# Designing a nanobody against a bacterial DUF2853 family protein

Target, a bacterial DUF2853 family protein: MSDLAEKLAKLKETAEGQLKECGVSNVDQELLESLVNRLRTMVDNKDATLVSGKDASELETVRRNFAEKKLGVTDKDKAMAAINKVAEKMSGIRMKSRPAFYYLVQQELS

Starting nanobody (VHH): EVQVVESGGGLVQPGGSLRLSCAASGFTFSDENYSMGWYRQAPGNQHERVAIIFYDGYAYYPDSVKGRFTISRDNAKNTGYLQMNSLKSEDTAVYYCATSYRIGIINRKYYWGQGTQVTVSS

Computed backbone of the complex, before any changes:
């Protein structure tokens, strides 16, 4: 297994565990894999693999770069409400996986 | 219209190899909204995904085939492949190629081929 493949597998495993902690009983594997793949060029940057649920500027980055740019959600209030709801849902997780956070935001906005 | 057609199935002895092909039309592998996967179904079972390849060329495999199966693609021919090595009797199934395309926020549409039979028999 390549070094990149091993790192992505670990990111996916961590994200899937956090999703199950948040009550996702049947994780959509293709969706999660696509979100893990967004990190392939940044796997060695630990901060890029995590989301701070209490940092307003980081949550705005999630809104702009993911909810708006990737998902096409232009209603800022709707997007921020979903993002804040996910941050609350994951409040018991100290090191929030970015793929898991994005997964829950994508579901909340669907 | 997205269409996919599988070929390359057949009868092989345990330990043997086969290479499946998936001829695709109506999309390009480089479009970030598309992925391609190989699935198999034995009689009485649900589909099992055995490989997926994303637009950037990165692939995922379940543990049951990891190290034995390799998905690949040829963008110029718009064709995907599944190289299956060290085949076992439990790999006997109809193999399907499918593409998925993301529609909107979370929904995906799948385009399935008709399947190709792989039989691994001692």
């Amino acid at each position: 297994m390549s070094d990149l493949a091993e790192k992505l597998a670990k990111l996916k495993e961590t994200a899937e565990g956090q999703l199950k902690e948040c009550g996702v009983s049947n994780v959509d594997q293709e969706l999660l894999e696509s979100l893990v793949n967004r990190l392939r060029t940044m796997v060695d940057n630990k901060d890029a693999t995590l989301v701070s649920g209490k940092d307003a500027s980081e949550l705005e980055t999630v809104r702009r770069n993911f909810a708006e740019k990737k998902l096409g959600v232009t209603d800022k209030d709707k997007a921020m409400a979903a993002i804040n709801k996910v941050a609350e849902k994951m409040s018991g997780i100290r090191m929030k996986s970015r793929p898991a956070f994005y997964y829950l935001v994508q579901q909340e906005l669907s | 219209e997205v269409q996919v057609v599988e070929s390359g199935g057949g009868l092989v002895q345990p330990g043997g190899s086969l290479r499946l092909s998936c001829a695709a039309s109506g999309f390009t592998f480089s479009d970030e909204n598309y992925s391609m996967g190989w699935y198999r179904q034995a009689p009485g079972n649900q589909h099992e995904r055995v490989a997926i390849i994303f637009y950037d060329g990165y692939a995922y495999y379940p543990d049951s085939v990891k190290g034995r199966f390799t998905i690949s693609r040829d963008n110029a021919k718009n064709t995907g492949y599944l190289q299956m090595n060290s085949l076992k009797s439990e790999d006997t199934a109809v193999y399907y190629c499918a593409t998925s395309y993301r529609i909107g926020i979370i929904n995906r549409k799948y385009y399935w081929g008709q399947g190709t039979q792989v039989t691994v028999s001692s």

The site is mostly helical. Target E30, E33, S34, N37 and R40 face the binder's CDR2 loop, while target Q106, Q107, L109 and S110 receive CDR3. Polar groups from CDR1 and CDR3 also converge on target E30.

Numbering is sequential along each chain, with no antibody scheme, and residues belong to the binder unless marked as the target's. All structures and binding effects here are computed, not measured. Each step mutates the best design so far, called the reference.

## Step 1: Y101K, G104T

Problem: What follows from putting lysine and threonine into CDR3?

Solution: Predicted binding is far weaker, so the starting design remains the reference. Neither Y101 nor G104 holds a steady contact, and the variant cannot be placed reliably, so contacts do not explain the loss. Glycine may permit a loop shape that threonine resists.

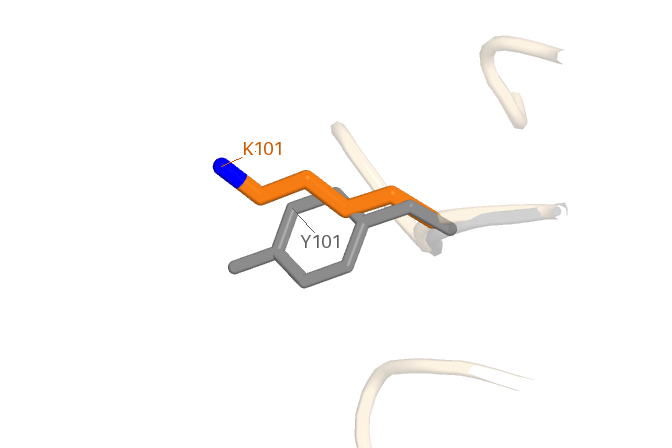
Y101K, with the old side chain gray and the new one orange; target residues, blue in close-ups, are too distant to be drawn here. Dashes in these pictures mark polar contacts in a single prediction; the text follows the consensus of the predictions, so the two can differ.

## Step 2: F54K, Y60L

Problem: How do lysine and leucine compare with two CDR2 aromatics?

Solution: The pair is predicted to destabilize the complex greatly and is dropped. In the reference, F54 lies against target E30, E33 and S34, while Y60 covers target E33 and hydrogen-bonds to target N37. No dependable binding mode emerges for the variant. Despite the nearby acids, this helix may suit flat rings better than a flexible cation.

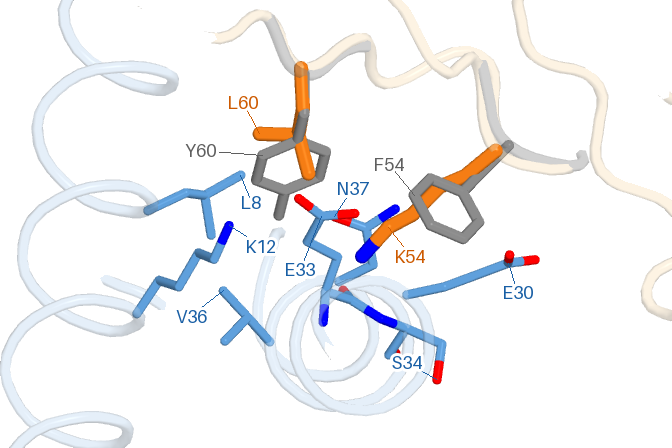
F54K and Y60L, overlaid on the reference pose beside target E30, E33, S34 and N37.

## Step 3: Y60L, S100G, I105V

Problem: What happens when one CDR2 and two CDR3 side chains shrink?

Solution: Predicted affinity is much lower, and the reference stands. The mutations remove the Y60 ring and the S100 hydroxyl that bonds to target E30, and shorten I105, which rests on target V73 and L109. The new pose is uncertain, and any of these losses could matter.

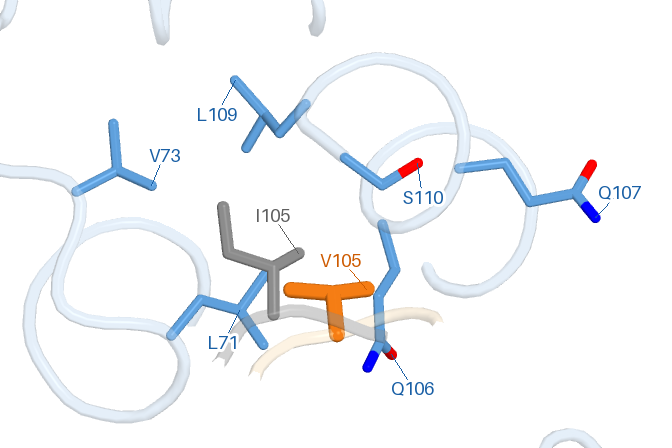
I105V, overlaid on the reference pose near target L71, V73 and L109.

## Step 4: F54N, Y58P

Problem: How does CDR2 respond to asparagine and proline?

Solution: These mutations are predicted to diminish binding sharply and are discarded. F54 covers target E30, E33 and S34, and Y58 reaches target A5, L8, N37 and R40; their replacements have no trustworthy placement. Asparagine offers less packing surface, and proline may distort the backbone.

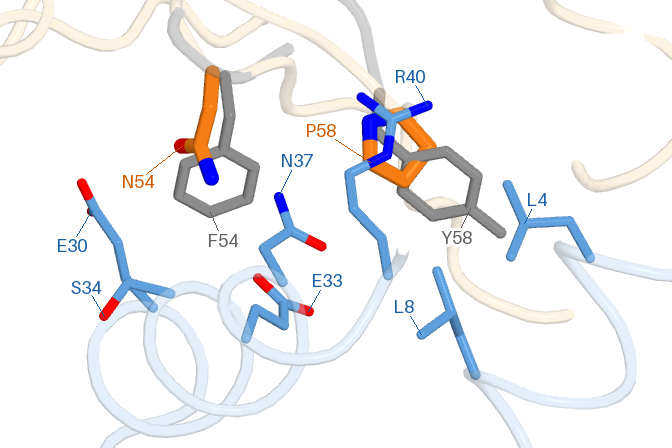
F54N and Y58P, overlaid on the reference pose with target L8, E33, N37 and R40.

## Step 5: D56Q, Y101K, I105L

Problem: What comes of neutralizing a CDR2 acid while placing lysine and leucine in CDR3?

Solution: Predicted binding is stronger, and this becomes the reference. L105 keeps the backbone hydrogen bond to target Q106 and leans on target L71 instead of V73. Q56 gives up the salt bridge to target R40 and only grazes target N37, K101 has no lasting contact, and R102 loses its bond to the backbone of target K70. Leucine may fit the hydrophobic patch better, but no mutation is isolated.

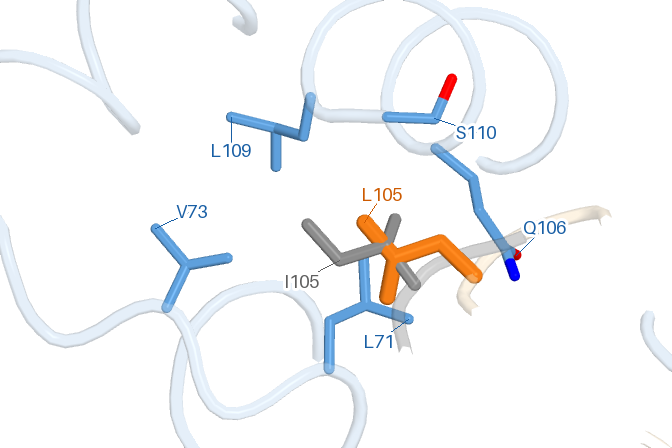
I105L among target L71, V73, Q106, L109 and S110.

## Step 6: S35T, Y58N

Problem: What do an extra methyl in CDR1 and a small amide in CDR2 do?

Solution: They are predicted to destabilize the complex severely, leaving the reference in place. There, S35 hydrogen-bonds to target E30, and Y58 lies on target N37 and bonds to target R40. Without a reliable new pose, the cause stays unresolved.

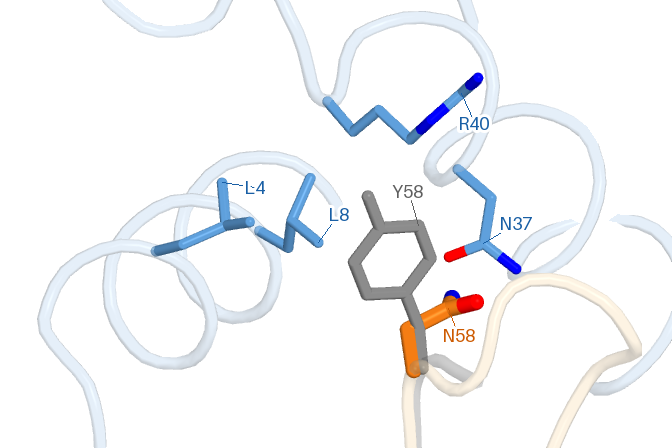
Y58N, overlaid on the reference pose near target L8, N37 and R40.

## Step 7: Y58F, Y60H, R108F

Problem: How does the design fare with different CDR2 rings and phenylalanine for a CDR3 arginine?

Solution: Predicted affinity is far lower, and nothing is kept. Y58 and Y60 hydrogen-bond to target R40 and N37, respectively, and R108 forms salt bridges with target D28 and E30. The variant's geometry is unclear, but phenylalanine cannot pair with those acids, a plausible cost.

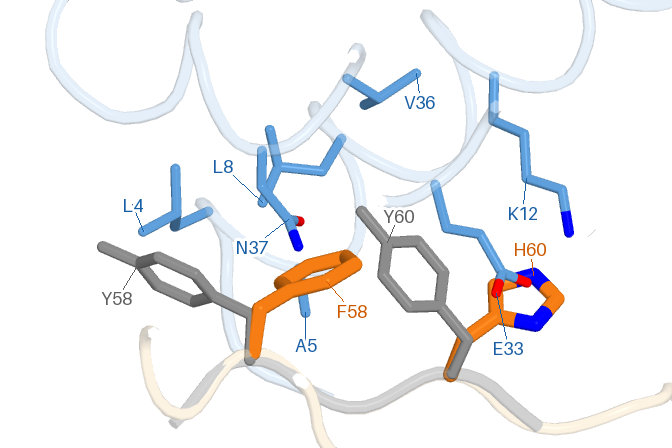
Y60H and Y58F, overlaid on the reference pose with target L8, K12, E33 and N37.

## Step 8: S30T, S35T, I106V

Problem: What if two CDR1 serines each gain a methyl and a CDR3 isoleucine loses one?

Solution: The combination is predicted to boost binding and becomes the reference. T35 packs against target E30 where serine made a hydrogen bond. V106 preserves the contacts with target Q106, Q107 and S110, and T30, like S30, has no steady partner. Subtly improved packing is a reasonable inference, though the credit cannot be divided.

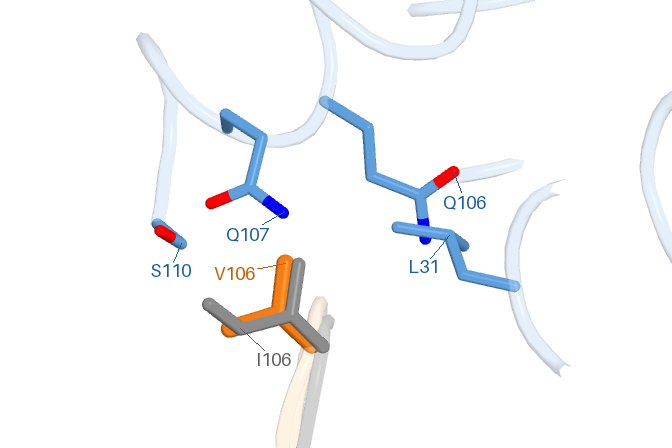
I106V beside target L31, Q106, Q107 and S110.

## Step 9: Q56D, L105I, V106I

Problem: What results from restoring three starting residues in CDR2 and CDR3?

Solution: Predicted binding is weaker, so the reference holds. D56 regains its salt bridge to target R40, I105 shifts from target L71 to V73, and I106 reaches target L31. Meanwhile, Y58 loses its bond to target R40, and F54 and T35 stop packing against target E30, though T35 now hydrogen-bonds to it. A restored salt bridge need not improve the whole interface.

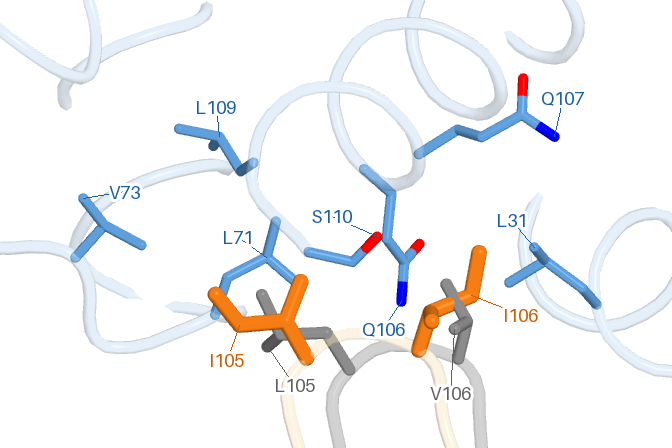
L105I and V106I with target L31, L71, V73 and Q106.

## Step 10: Y58V, L105R, V106I

Problem: What is the effect of valine in CDR2 with arginine and isoleucine in CDR3?

Solution: The set is predicted to diminish binding greatly and is left behind. Y58 spans target L4, L8, N37 and R40, V106 meets target Q107, and L105 nestles against target L71 and L109. The variant has no convincing pose; a charge among those leucines is one likely burden.

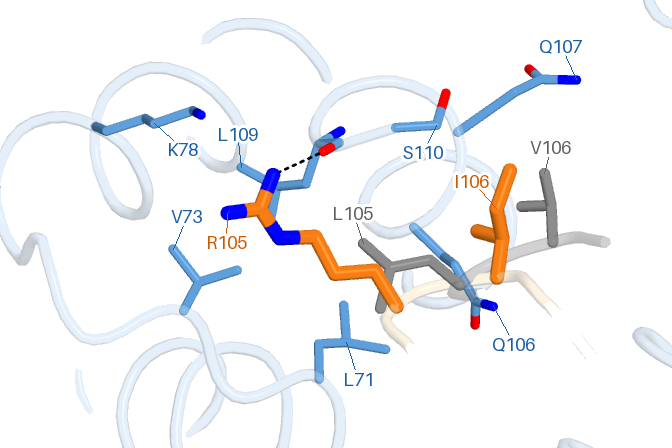
L105R and V106I with target L71, K78, Q106 and L109.

## Step 11: T35R, Y60F

Problem: What happens when CDR1 gains an arginine and a CDR2 tyrosine loses its hydroxyl?

Solution: Much lower affinity is predicted, and the reference is unchanged. T35 sits against target E30, and Y60 hydrogen-bonds to target N37. The new contacts cannot be assigned. Although arginine complements glutamate in charge, it may be too long for a space already shared with S100, R108 and Y110.

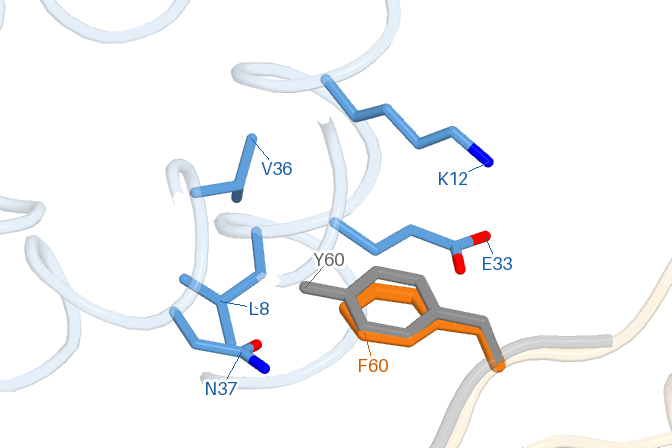
Y60F, overlaid on the reference pose by target K12, E33, V36 and N37.

## Step 12: Y58D, L105R

Problem: How do an acid in CDR2 and a base in CDR3 affect the complex?

Solution: They are predicted to destabilize it markedly and are not retained. D58 and R105 make no steady contacts, forfeiting tyrosine's hold on target N37 and R40 and leucine's on target L71 and L109. T35 also loses its packing with target E30, as does V106 with target Q107. Both charges replace residues that touch target leucines, probably a poor chemical match.

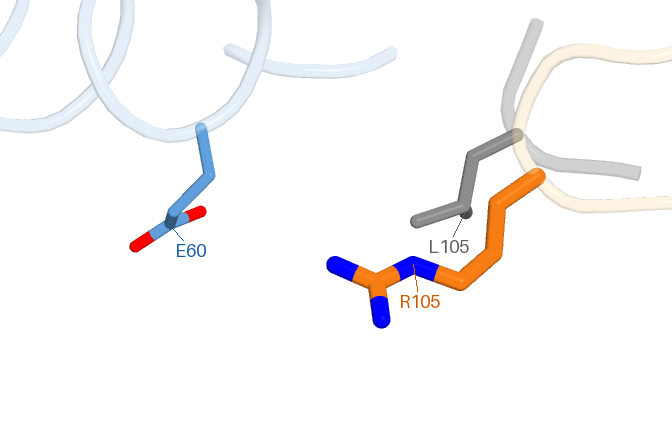
L105R with target E60, the old binder superimposed on the new pose.

## Step 13: Y58Q, Y60F

Problem: What if these CDR2 tyrosines become glutamine and phenylalanine?

Solution: Predicted binding is about the same, and the reference stays. Q58 still touches target L8 and N37, while F60 lies on target E33, V36 and N37. Both tyrosine hydrogen bonds vanish, as does T35's packing, but Q56 now bonds to target N37 and rests on target R40, perhaps compensating. The tolerance of Y60F here points toward T35R as the trouble in step 11.

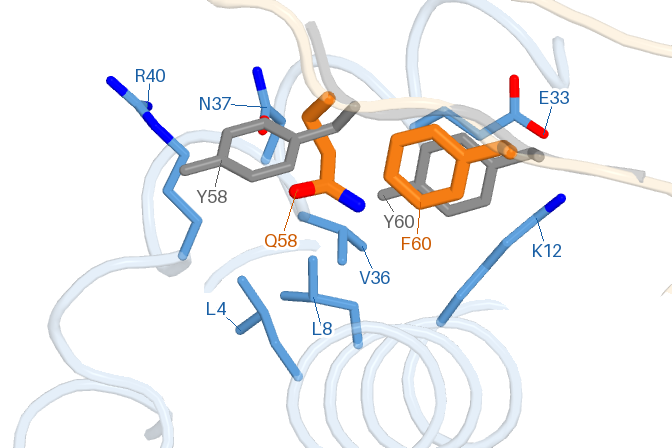
Y60F and Y58Q near target L8, E33, V36, N37 and R40.

## Step 14: F54I, V106T

Problem: What follows from isoleucine in CDR2 and threonine in CDR3?

Solution: Far weaker binding is predicted, and both are dropped. F54 covers target E30, E33 and S34, and V106 abuts target Q106, Q107 and S110. The variant finds no clear docking position. Losing the flat ring or burying a new hydroxyl could each be responsible.

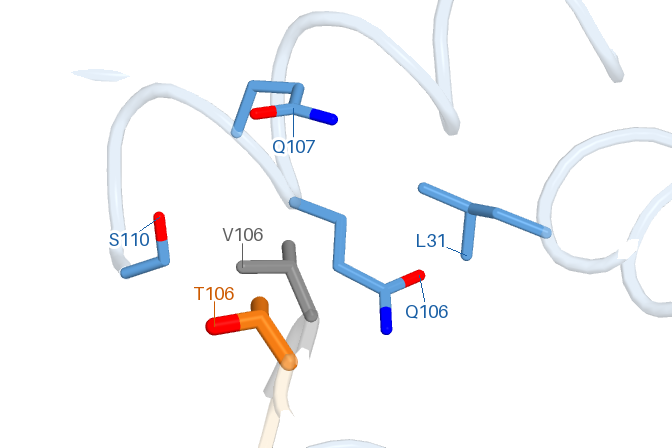
V106T, overlaid on the reference pose near target L31, Q107 and S110.

## Step 15: T35N, F54T, Y60R

Problem: How does the binder respond to asparagine in CDR1 and polar replacements for two CDR2 rings?

Solution: Its predicted affinity is much lower, so the reference remains. The binder adopts a different pose. N35 hydrogen-bonds to target E30, T54 has no steady contact, and R60 meets target D28 and the backbone of target N26 instead of target K12, E33 and N37. This suggests that the rings help position CDR2 along the helix.

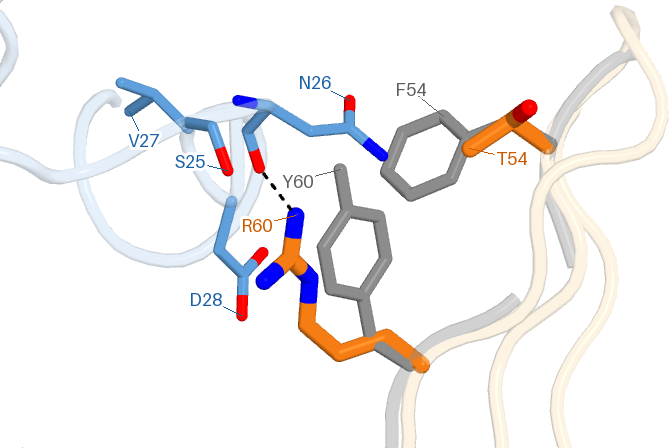
Y60R and F54T with target S25, N26, V27 and D28, the old binder superimposed on the new pose.

## Step 16: I52L, Y58F, Y60V

Problem: What do three nonpolar substitutions do to CDR2?

Solution: They are predicted to diminish binding steeply and are set aside. I52 touches target E30, Y58 bonds to target R40, and Y60 stretches across target K12, E33 and N37. The new arrangement is uncertain, but valine seems too short to fill the role of Y60.

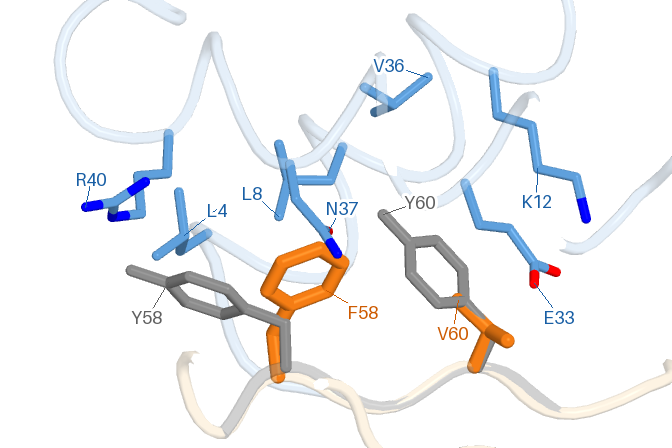
Y58F and Y60V, overlaid on the reference pose with target K12, E33, N37 and R40.

## Step 17: E32D, L105Y, Y110N

Problem: What comes of shortening a CDR1 acid while CDR3 gains one tyrosine and loses another?

Solution: Predicted binding is far weaker, and the reference is kept. E32 has no steady contact in the reference, whereas L105 fits against target L71 and L109, and Y110 bonds to target E30. With no reliable pose, crowding at 105 and a lost bond at 110 are only candidate explanations.

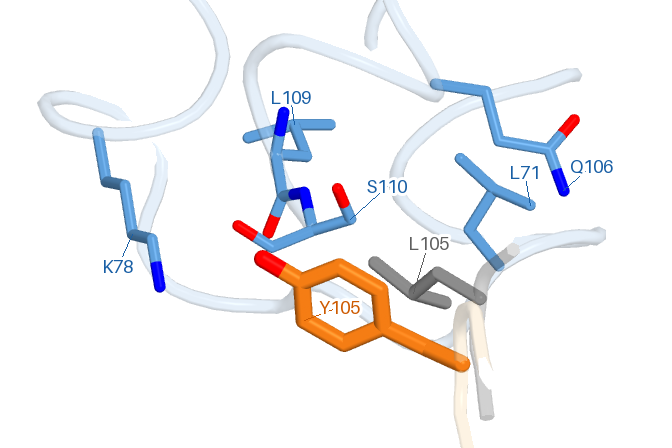
L105Y, overlaid on the reference pose beside target L71, K78 and L109.

## Step 18: Y58N, A59T

Problem: What happens when adjacent CDR2 residues become asparagine and threonine?

Solution: The pair is predicted to stabilize the complex, giving a new reference. N58 touches only target N37, relinquishing target L4, L8 and R40, and position 59 still has no steady contact. Q56 settles against target R40, while T35 stops packing against target E30. These contacts do not readily explain the gain. The contrast with step 6 suggests that N58 depends on context, possibly on T59.

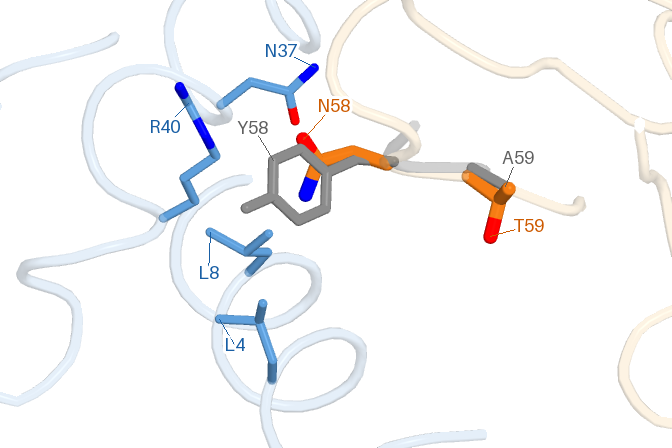
Y58N and A59T near target L4, L8, N37 and R40.

## Step 19: S100N, L105S

Problem: How do asparagine and serine serve at these CDR3 positions?

Solution: Predicted affinity is far lower, and neither is adopted. S100 hydrogen-bonds to target E30, and L105 contacts target L71, L109 and S110. The variant cannot be positioned with confidence. Asparagine may crowd the glutamate, and serine probably leaves the leucines uncovered.

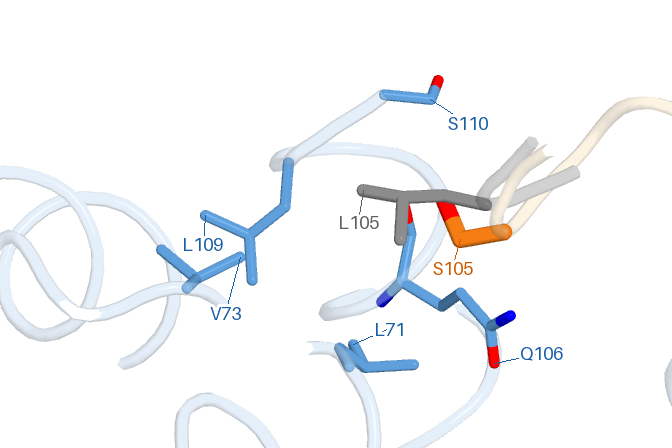
L105S, overlaid on the reference pose with target L71, Q106 and L109.

## The final design and what the target wants

The best design comes from step 18, with far stronger predicted binding than the start. It carries S30T, S35T, D56Q, Y58N, A59T, Y101K, I105L and I106V.

Final sequence: EVQVVESGGGLVQPGGSLRLSCAASGFTFTDENYTMGWYRQAPGNQHERVAIIFYQGNTYYPDSVKGRFTISRDNAKNTGYLQMNSLKSEDTAVYYCATSKRIGLVNRKYYWGQGTQVTVSS

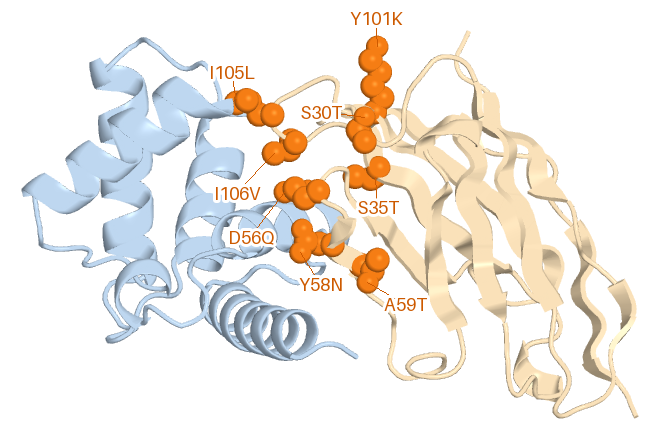
The final complex, with the target pale blue, the binder pale orange and side chains that differ from the start as orange spheres.

Because every step combines mutations, preferences at single positions are inferences. The predictions favor surrounding target E30 with hydroxyls from T35, S100 and Y110, packing from I52, and the charge of R108, which also pairs with target D28. Framework R49 adds a salt bridge to target E33.

Along target E30 to N37, they favor aromatic rings at 54 and 60, although the hydroxyl at 60 can be dispensable. Neutral amides can serve at 56 and 58, depending on their surroundings. In CDR3, they favor leucine at 105 against target L71 and L109, with valine at 106 beside target Q107.

The predictions argue against combinations that remove the rings at 54 or 60, put a charged, bulky or small polar residue at 105, replace G104, or crowd or strip the polar network around target E30.